# Nanobody against an Elusimicrobiota acylphosphatase: substitutions, variant by variant

The target is an acylphosphatase from an unclassified member of the Elusimicrobiota, and the sequence shown may be one domain of it. The binder is a nanobody of 121 residues. Both chains are numbered sequentially, so nanobody positions won't match the usual antibody schemes.

Target: MRMHMLIKGKVQGVGYRFFTVQAANKMGLKGWVQNLPDGDVEAEVQGTEELISSFVNHLKKGHAWARVDSMQTEPLPEKSGESDFEIRG

Starting nanobody: QVQLVESGGGLVQAGGSLRLSCAASGRTGIIDIMGWFRQAPGKEREFVAVVLMRSHTIDYAHSVKGRFTISRDNAKNTVYLQMNSLKPEDTAVYYCAVSPRSDITFFFFYWGQGTQVTVSS

Backbone model:
């Protein structure tokens, strides 16, 4: 399954994208994460439903230096050809 | 076991520069992320800079962007933090941190013991 994520809060300039990449790599998930100009973080993640659920929960609570105020998720069609999880911007 | 040794801290006047280094040794395994955090007296430890080892992707805290530069020496398992245009607000204990590939149950860094940076007016 693949999921789009929009993450709001104190999530830029606190290492959140690297926290995200670390979690994805440890879980074997594919996709990407990026900073948006408005201060939000955007991601797409692909893997099993169980691993994506764990990933989402981890990103909400697991980073002591960020404050996640909300997280919006939406299913996407699966994408082929991704070899890892990367930072886009 | 991973052991981290920071060095390069000290006392410097505002506008000055320091270069911190951190060497990782022991059973390091594959290291995904290396970085720097800092803690000022009475404050929470905060993110400073980090590098993703595979892609050389780098991120900085907003307060240090443009002034601090993180770099690494892969052969020595060492990261550096070049700190320019230092301000009194940069006064803190600076900690090196590494994140090896490990169990996903915990978001986990190995931490150094810290090096003091003091910036006087």
């Amino acid at each position: 399954m693949r999921m789009h994520m929009l993450i709001k809060g104190k999530v830029q300039g606190v290492g959140y994208r690297f926290f995200t990449v670390q979690a994805a790599n440890k879980m074997g998930l594919k996709g990407w994460v990026q900073n948006l100009p408005d201060g939000d973080v955007e991601a797409e993640v692909q893997g099993t439903e169980e691993l994506i659920s764990s990933f989402v929960n981890h990103l909400k609570k697991g980073h002591a230096w960020a404050r996640v105020d909300s997280m919006q998720t939406e299913p996407l069609p699966e994408k082929s050809g991704e070899s890892d999880f990367e930072i886009r911007g | 076991q991973v052991q981290l040794v920071e060095s390069g801290g000290g006392l410097v006047q505002a506008g000055g520069s320091l270069r911190l280094s951190c060497a990782a040794s022991g059973r390091t395994g594959i290291i995904d992320i290396m970085g720097w955090f800092r803690q000022a007296p009475g404050k929470e430890r905060e993110f400073v800079a980090v590098v993703l080892m595979r892609s050389h992707t780098i991120d900085y805290a907003h307060s240090v962007k443009g002034r601090f530069t993180i770099s690494r020496d892969n052969a020595k398992n060492t990261v550096y933090l070049q700190m320019n245009s230092l301000k009194p607000e940069d006064t803190a204990v600076y900690y090196c941190a590494v994140s090896p590939r490990s169990d996903i149950t915990f978001f986990f860094f190995y931490w150094g013991q810290g090096t003091q940076v003091t910036v006087s007016s």

Structures and outcomes here are all computed, not measured: every effect comes from a structure prediction model's view of the interface, and no experiment has confirmed any of them.

In the starting pose, the nanobody sits over a target helix that carries Arg17, Phe18, Phe19, Gln22 and Lys26. The target's Phe18 is the hub: binder residues Ile33 (CDR1), Val50, Leu52, Thr57 and Asp59 (all CDR2) gather around it. Asp59 also forms a salt bridge with the target's Arg17. From CDR3, Ser99 hydrogen-bonds to the target's Gln22, Ile104 rests against Lys26 and Met27, and Phe107 lies on Phe19. Framework residues Phe37, Arg45 and Trp111 meet the target's Trp65, while Phe47 covers its Gly13, Val14 and Gly15.

Each variant below is built on the running best, meaning the best design so far.

## Variant 1: Asp32Thr, Arg54Tyr and Phe107Tyr

This variant changes one residue in each CDR of the nanobody. It is expected to be a weaker binder, so the starting design remains the running best. In that design, Asp32 only grazes the target's Asn25, Arg54 has no lasting partner, and Phe107 lies on Phe19. The model gives no reliable pose for the variant, so the new contacts are unknown. One possible factor is the polar hydroxyl that tyrosine brings to a greasy contact, but the three substitutions can't be separated.

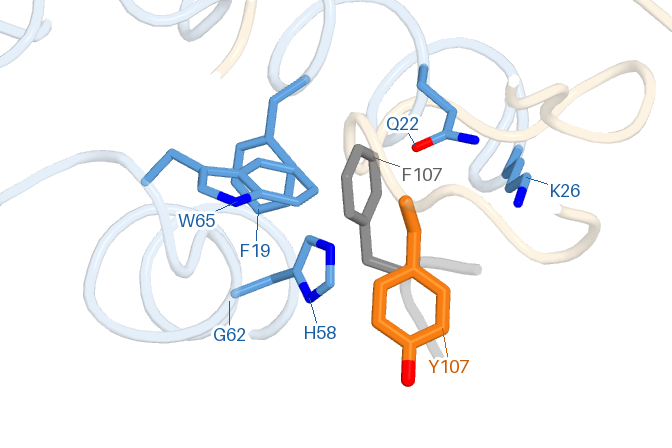
Close-up of Phe107Tyr laid onto the earlier design's pose, with the old side chain in gray, the new one in orange and target residues, including Phe19, Gln22 and Trp65, in blue. Dashes in these pictures mark polar contacts in a single prediction; only those that persist from model to model count as bonds in the text.

## Variant 2: Asp32Glu, Ile58Tyr and Asp59Val

Here one CDR1 residue and two CDR2 neighbors change together. Predicted affinity falls sharply, and the starting design is kept. Before the change, binder Asp59 pairs with the target's Arg17 and touches Phe18, which Ile58 just brushes. Valine has no charge to offer Arg17, which probably hurts. The variant's pose is too uncertain to read, and the shares of the other two substitutions stay open.

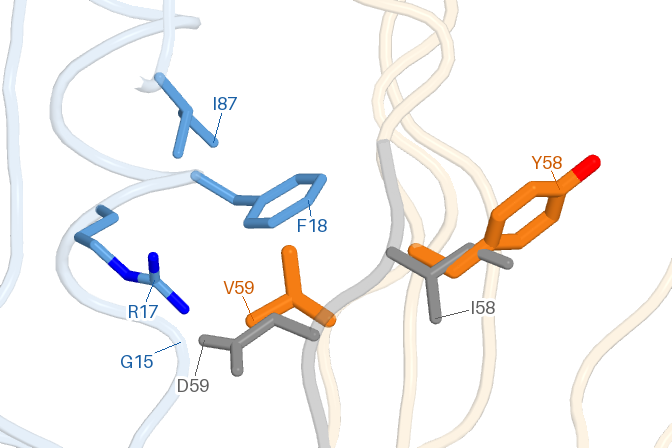
Close-up of Asp59Val and Ile58Tyr laid onto the earlier design's pose, with the target's Gly15, Arg17, Phe18 and Ile87.

## Variant 3: Arg54Asn, Asp59Ala and Ser99Asn

Two CDR2 residues and one CDR3 residue are replaced. The calculation strongly disfavors the result, and the running best doesn't change. Two of the old residues have clear jobs: Asp59 makes the salt bridge to the target's Arg17, and Ser99 hydrogen-bonds to its Gln22. Alanine can't replace the aspartate's charge, a likely part of the loss. What asparagine does at 99 can't be told, since the new interface isn't modelled with confidence.

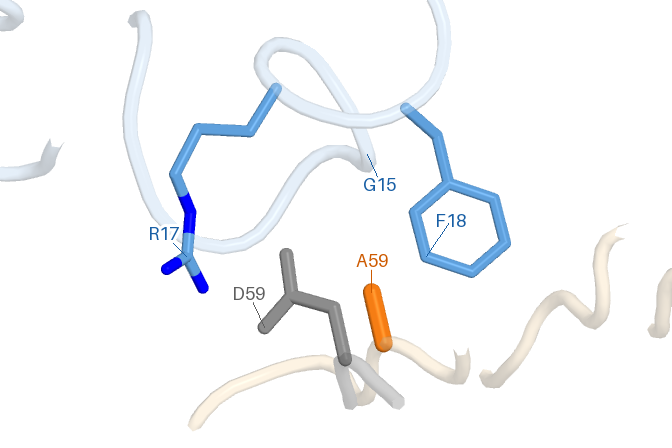
Close-up of Asp59Ala, with the target's Gly15, Arg17 and Phe18.

## Variant 4: Ser102Arg

This is a single substitution in CDR3. Computed binding stays about where it was, and the variant is not carried forward. Serine 102 lightly touches the target's Lys26, and so does the arginine that replaces it. Both arginine and lysine are positively charged, so the longer side chain presumably finds no attraction there.

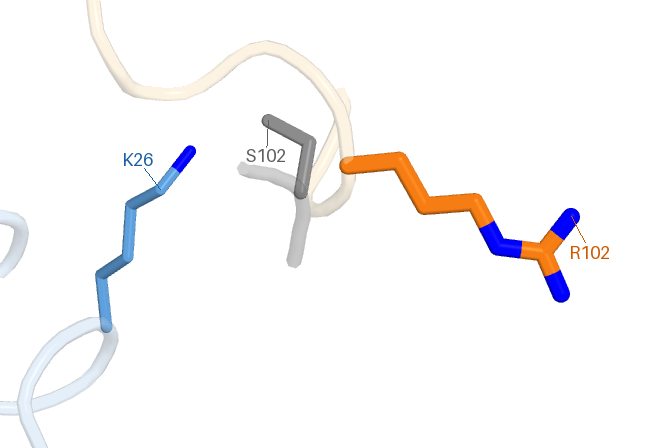
Close-up of Ser102Arg, with the target's Lys26.

## Variant 5: Leu52Tyr, Asp59Leu and Phe107His

Three direct contact residues change at once, two in CDR2 and one in CDR3. The variant is expected to be a much weaker binder, and the starting design stays in front. Leu52 originally rests on the target's Phe18 and Val21, Asp59 holds Arg17, and Phe107 covers Phe19. Leucine at 59 is greasy but uncharged, so the salt bridge can't form, which is one plausible cause among three. No dependable pose shows what the new side chains do.

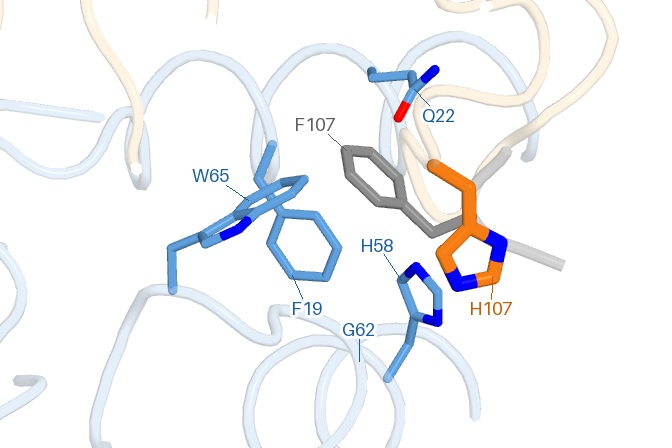
Close-up of Phe107His laid onto the earlier design's pose, with the target's Phe19, Gln22, His58, Gly62 and Trp65.

## Variant 6: Ile33Val, Asp59His and Ile104Lys

Each CDR of the nanobody receives one substitution. Computed binding goes down by a large margin, leaving the running best as it was. Ile33 touches the target's Phe18 and Gln22, Asp59 pairs with Arg17, and Ile104 lies against Lys26 and Met27. Charge offers a reasonable explanation: histidine lacks aspartate's negative charge, and lysine 104 would bring a positive one toward the target's Lys26. The pose is unresolved, so this remains a guess about the group.

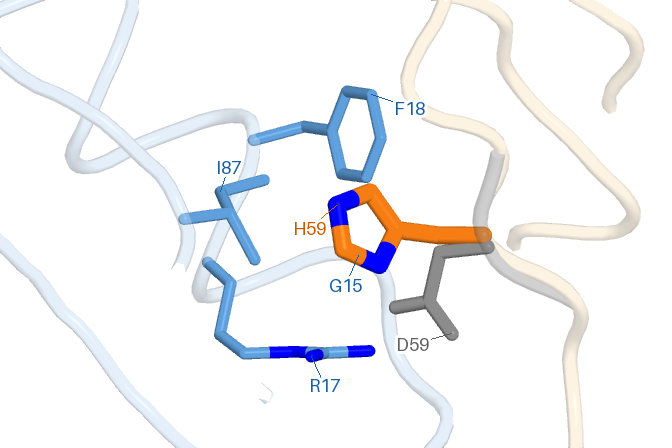
Close-up of Asp59His laid onto the earlier design's pose, with the target's Gly15, Arg17, Phe18 and Ile87.

## Variant 7: Leu52Ile, Asp59Asn and Phe108Trp

Two CDR2 residues and one CDR3 residue change, all to side chains of broadly related character. Even so, predicted affinity drops steeply, and the starting design is retained. Asparagine is close to aspartate in size but neutral, which suggests that charge, more than bulk, matters opposite the target's Arg17. Leu52 also touches Phe18 and Val21, whereas Phe108 has no settled partner. With no trustworthy pose, the effects can't be divided.

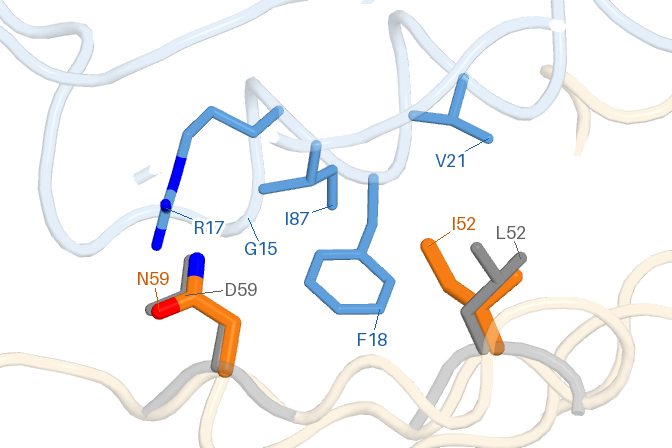
Close-up of Asp59Asn and Leu52Ile laid onto the earlier design's pose, with the target's Gly15, Arg17, Phe18, Val21 and Ile87.

## Variant 8: Asp32Leu, Thr57Pro and Ser102Arg

This variant combines one substitution from each CDR. It is strongly favored by the calculation and becomes the running best. Leucine 32 now rests on the target's Gln22, where Asp32 only skimmed Asn25. Proline 57 keeps the threonine's contacts with Phe18 and Ile87, and the binder's His62 gains one with Gly13. Arg102 finds no stable partner. Since Ser102Arg alone changes little in the starting design, the gain probably comes from the other two or from the combination; a less polar residue at 32 may help.

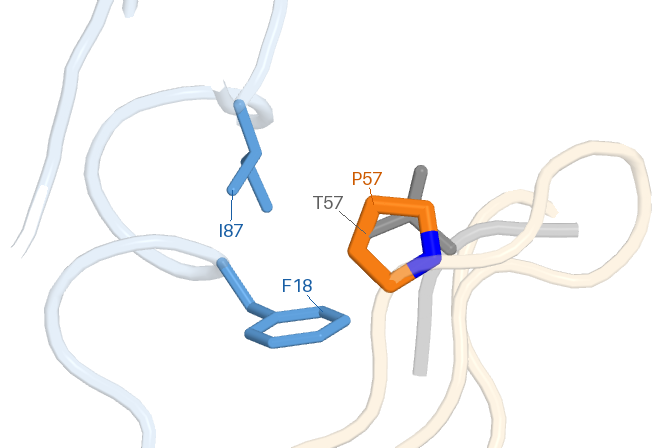
Close-up of Thr57Pro, with the target's Phe18 and Ile87.

## Variant 9: Ile58Val

One CDR2 side chain gets slightly smaller. The variant is expected to be a stronger binder and takes over as the running best. The contacts don't explain why: isoleucine and valine alike make only light contact with the target's Arg17 and Phe18.

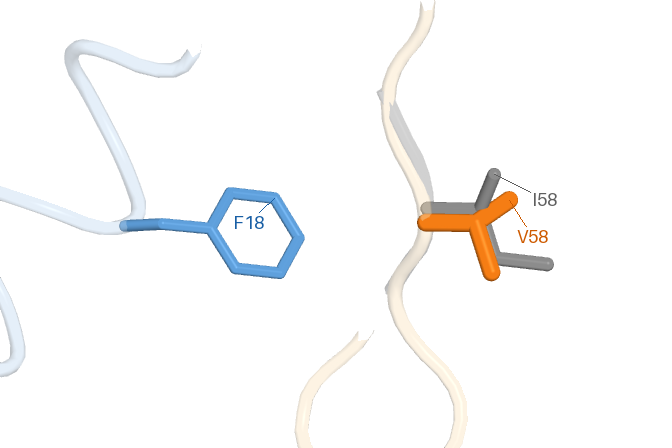
Close-up of Ile58Val, with the target's Phe18.

## Variant 10: Val58Ala, Pro100Gly and Phe107Leu

One CDR2 residue and two CDR3 residues are trimmed. Computed binding falls heavily, so the design with Val58 is kept. In that design, Phe107 reaches the target's Gly15, Phe18, Phe19 and His63, and its backbone hydrogen-bonds to Gln22. Leucine keeps only Phe19 and His63. Its smaller, non-aromatic side chain probably covers less of the surface. Positions 58 and 100 keep their slight contacts, but their part in the loss isn't isolated.

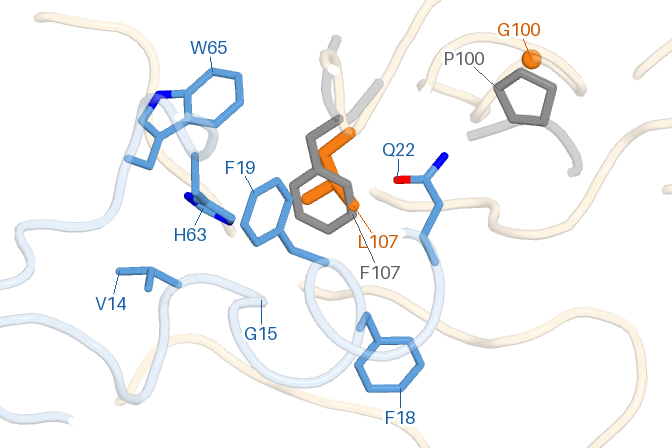
Close-up of Phe107Leu and Pro100Gly, with target residues including Gly15, Phe18, Phe19, Gln22 and His63.

## Variant 11: Ile33Phe, Val50Ile and Phe109Asp

The substitutions fall in CDR1, CDR2 and CDR3 respectively. Predicted affinity rises, and this variant becomes the running best. Phe33 touches the target's Gln22 as well as Phe18, and Ile50 stays on Phe18. Position 109 has no steady partner before or after. Elsewhere, the Asp59 side chain gains a hydrogen bond to the backbone of the target's Gly15, and Phe107 adds Trp65, while Pro57 lets go of Phe18 and His62 of Gly13. The larger aromatic ring at 33 may contribute, though nothing here isolates it.

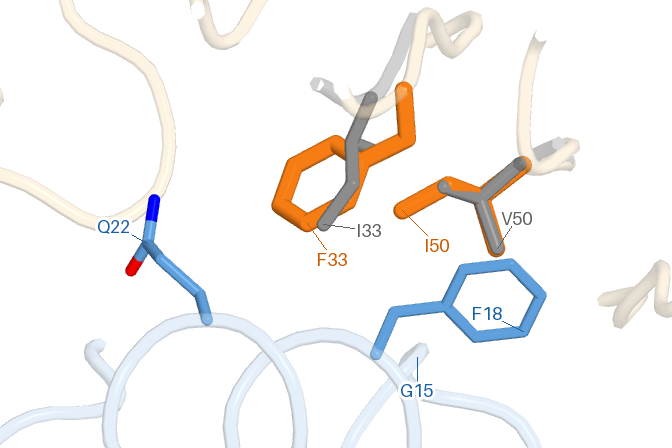
Close-up of Ile33Phe and Val50Ile, with the target's Gly15, Phe18 and Gln22.

## Variant 12: Phe107Asn

This variant makes a single substitution in CDR3. It is expected to be a far weaker binder, and the running best is unchanged. Phe107 sits among the target's Gly15, Phe18, Phe19, His63 and Trp65, with a backbone hydrogen bond to Gln22. Asparagine holds none of these steadily, most likely because a small polar side chain suits such a largely nonpolar setting poorly. Neighboring Phe106 moves onto Gly15 and Phe19, but Arg45 and Ile104 lose their backbone hydrogen bonds to Trp65 and Lys26.

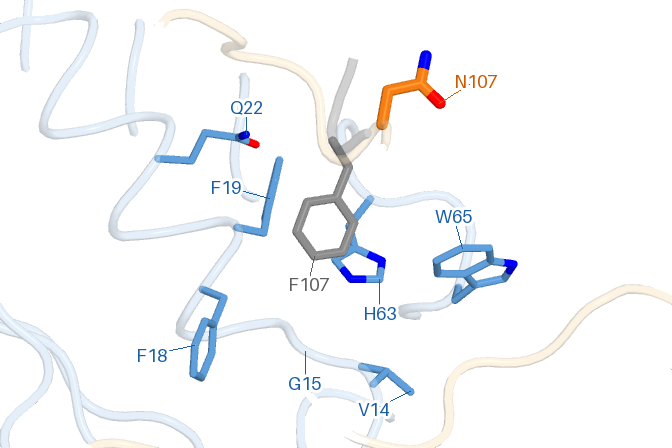
Close-up of Phe107Asn, with target residues including Gly15, Phe18, Phe19, Gln22, His63 and Trp65.

## Variant 13: Asp59Ser

A single CDR2 residue changes. The calculation disfavors it by a wide margin, and Asp59 stays. The aspartate forms a salt bridge with the target's Arg17, hydrogen-bonds to the backbone of Gly15 and touches Phe18. Serine keeps only the Phe18 contact, and a new one between the binder's His62 and Gly13 doesn't make up the difference. Serine is polar but uncharged, so the lost salt bridge is the likeliest reason.

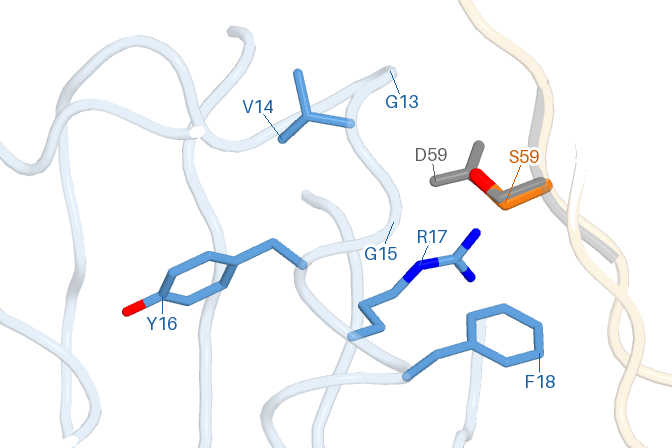
Close-up of Asp59Ser, with target residues including Gly15, Arg17 and Phe18.

## Variant 14: Pro57Leu, Asp59Met and Arg101Tyr

Two CDR2 residues and one CDR3 residue are exchanged. Computed binding goes down sharply, and the running best holds. Pro57 rests on the target's Ile87, Asp59 serves Arg17 and Gly15, and Arg101 just reaches Asn25. Methionine can't supply the negative charge, which probably accounts for some of the loss. The pose can't be relied on, so the roles of 57 and 101 remain unsettled.

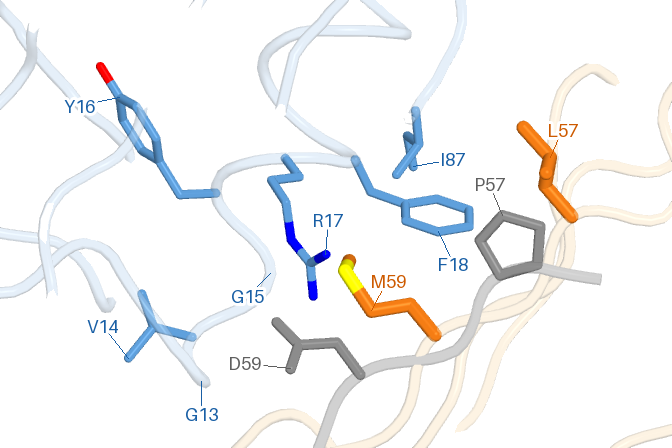
Close-up of Asp59Met and Pro57Leu, with target residues including Gly15, Arg17, Phe18 and Ile87.

## Variant 15: Ile104Leu

This CDR3 substitution swaps two side chains of nearly equal size and greasiness. Predicted affinity nevertheless falls a long way, and Ile104 is retained. Leucine touches more of the target, adding Ala23 and His58 to Gln22 and Lys26. What disappears is the backbone hydrogen bond from position 104 to Lys26, and that loss may outweigh the extra greasy contact.

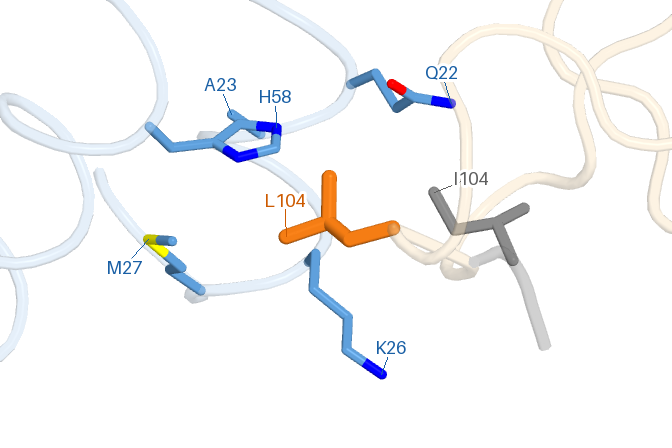
Close-up of Ile104Leu, with the old binder laid onto the new pose and the target's Gln22, Ala23, Lys26, Met27 and His58.

## Variant 16: Leu32Ile, Val51Ala and Arg101His

One substitution falls in each CDR. The variant is expected to be a much weaker binder and is not carried forward. Isoleucine 32 loses the contact with the target's Gln22 that leucine makes, and His101 no longer reaches Asn25. Position 51 touches Phe18 only faintly in either form. Farther off, Asp59 drops its hydrogen bond to Gly15, and Ile104 its backbone bond to Lys26. Those lost polar contacts plausibly matter, but no single substitution can be blamed.

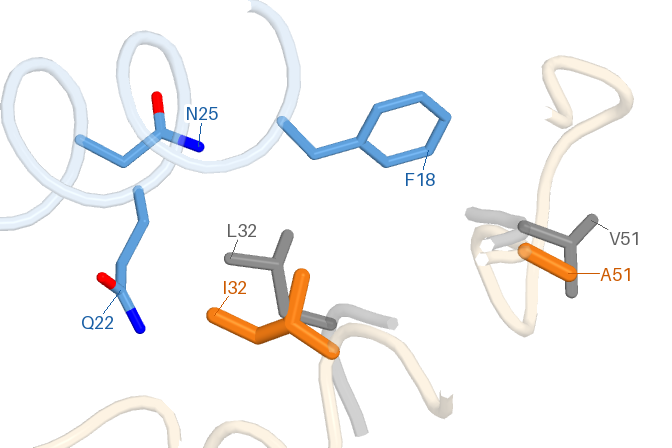
Close-up of Leu32Ile and Val51Ala, with the target's Phe18, Gln22 and Asn25.

## The overall best design

The overall best is the variant with Ile33Phe, Val50Ile and Phe109Asp, built on the earlier gains Asp32Leu, Thr57Pro, Ser102Arg and Ile58Val. The calculation favors it strongly over the starting design, with a confidently modelled interface.

Final nanobody: QVQLVESGGGLVQAGGSLRLSCAASGRTGIILFMGWFRQAPGKEREFVAIVLMRSHPVDYAHSVKGRFTISRDNAKNTVYLQMNSLKPEDTAVYYCAVSPRRDITFFFDYWGQGTQVTVSS

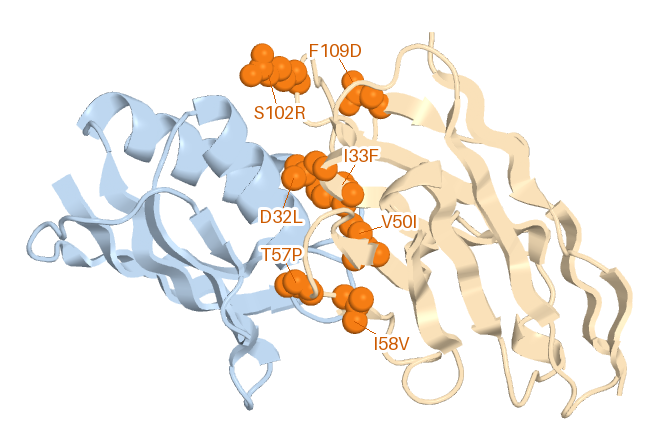
The whole final complex, with the target in pale blue, the binder in pale orange and the side chains that differ from the start shown as orange spheres.

## What this target wants from a binder

The predictions favor a negative charge at binder position 59, facing the target's Arg17. Every replacement tried there comes with a large predicted loss, and serine shows it in isolation. Keep the aspartate; glutamate is untested.

At position 107, they favor phenylalanine against the target's Phe19 and its surroundings. Asparagine alone is heavily disfavored; tyrosine, histidine and leucine also lose, but only in company. Avoid polar or smaller side chains here.

Position 104 favors isoleucine, whose backbone also bonds to the target's Lys26. Even leucine costs a great deal, so similar greasiness isn't enough. Lysine appears only in a losing group.

Around the target's Phe18, the predictions favor nonpolar side chains: phenylalanine at 33, isoleucine at 50 and leucine at 52. The support is softer, because all the changes at these positions came in groups. Leucine at 32 and proline at 57 also belong to a winning group, without individual proof. Valine at 58 is better supported, having gained on its own, though its contacts don't say why.

Position 102 looks tolerant: arginine alone changes little. The safest plan is to protect Asp59, Ile104 and Phe107, and to test changes elsewhere one at a time.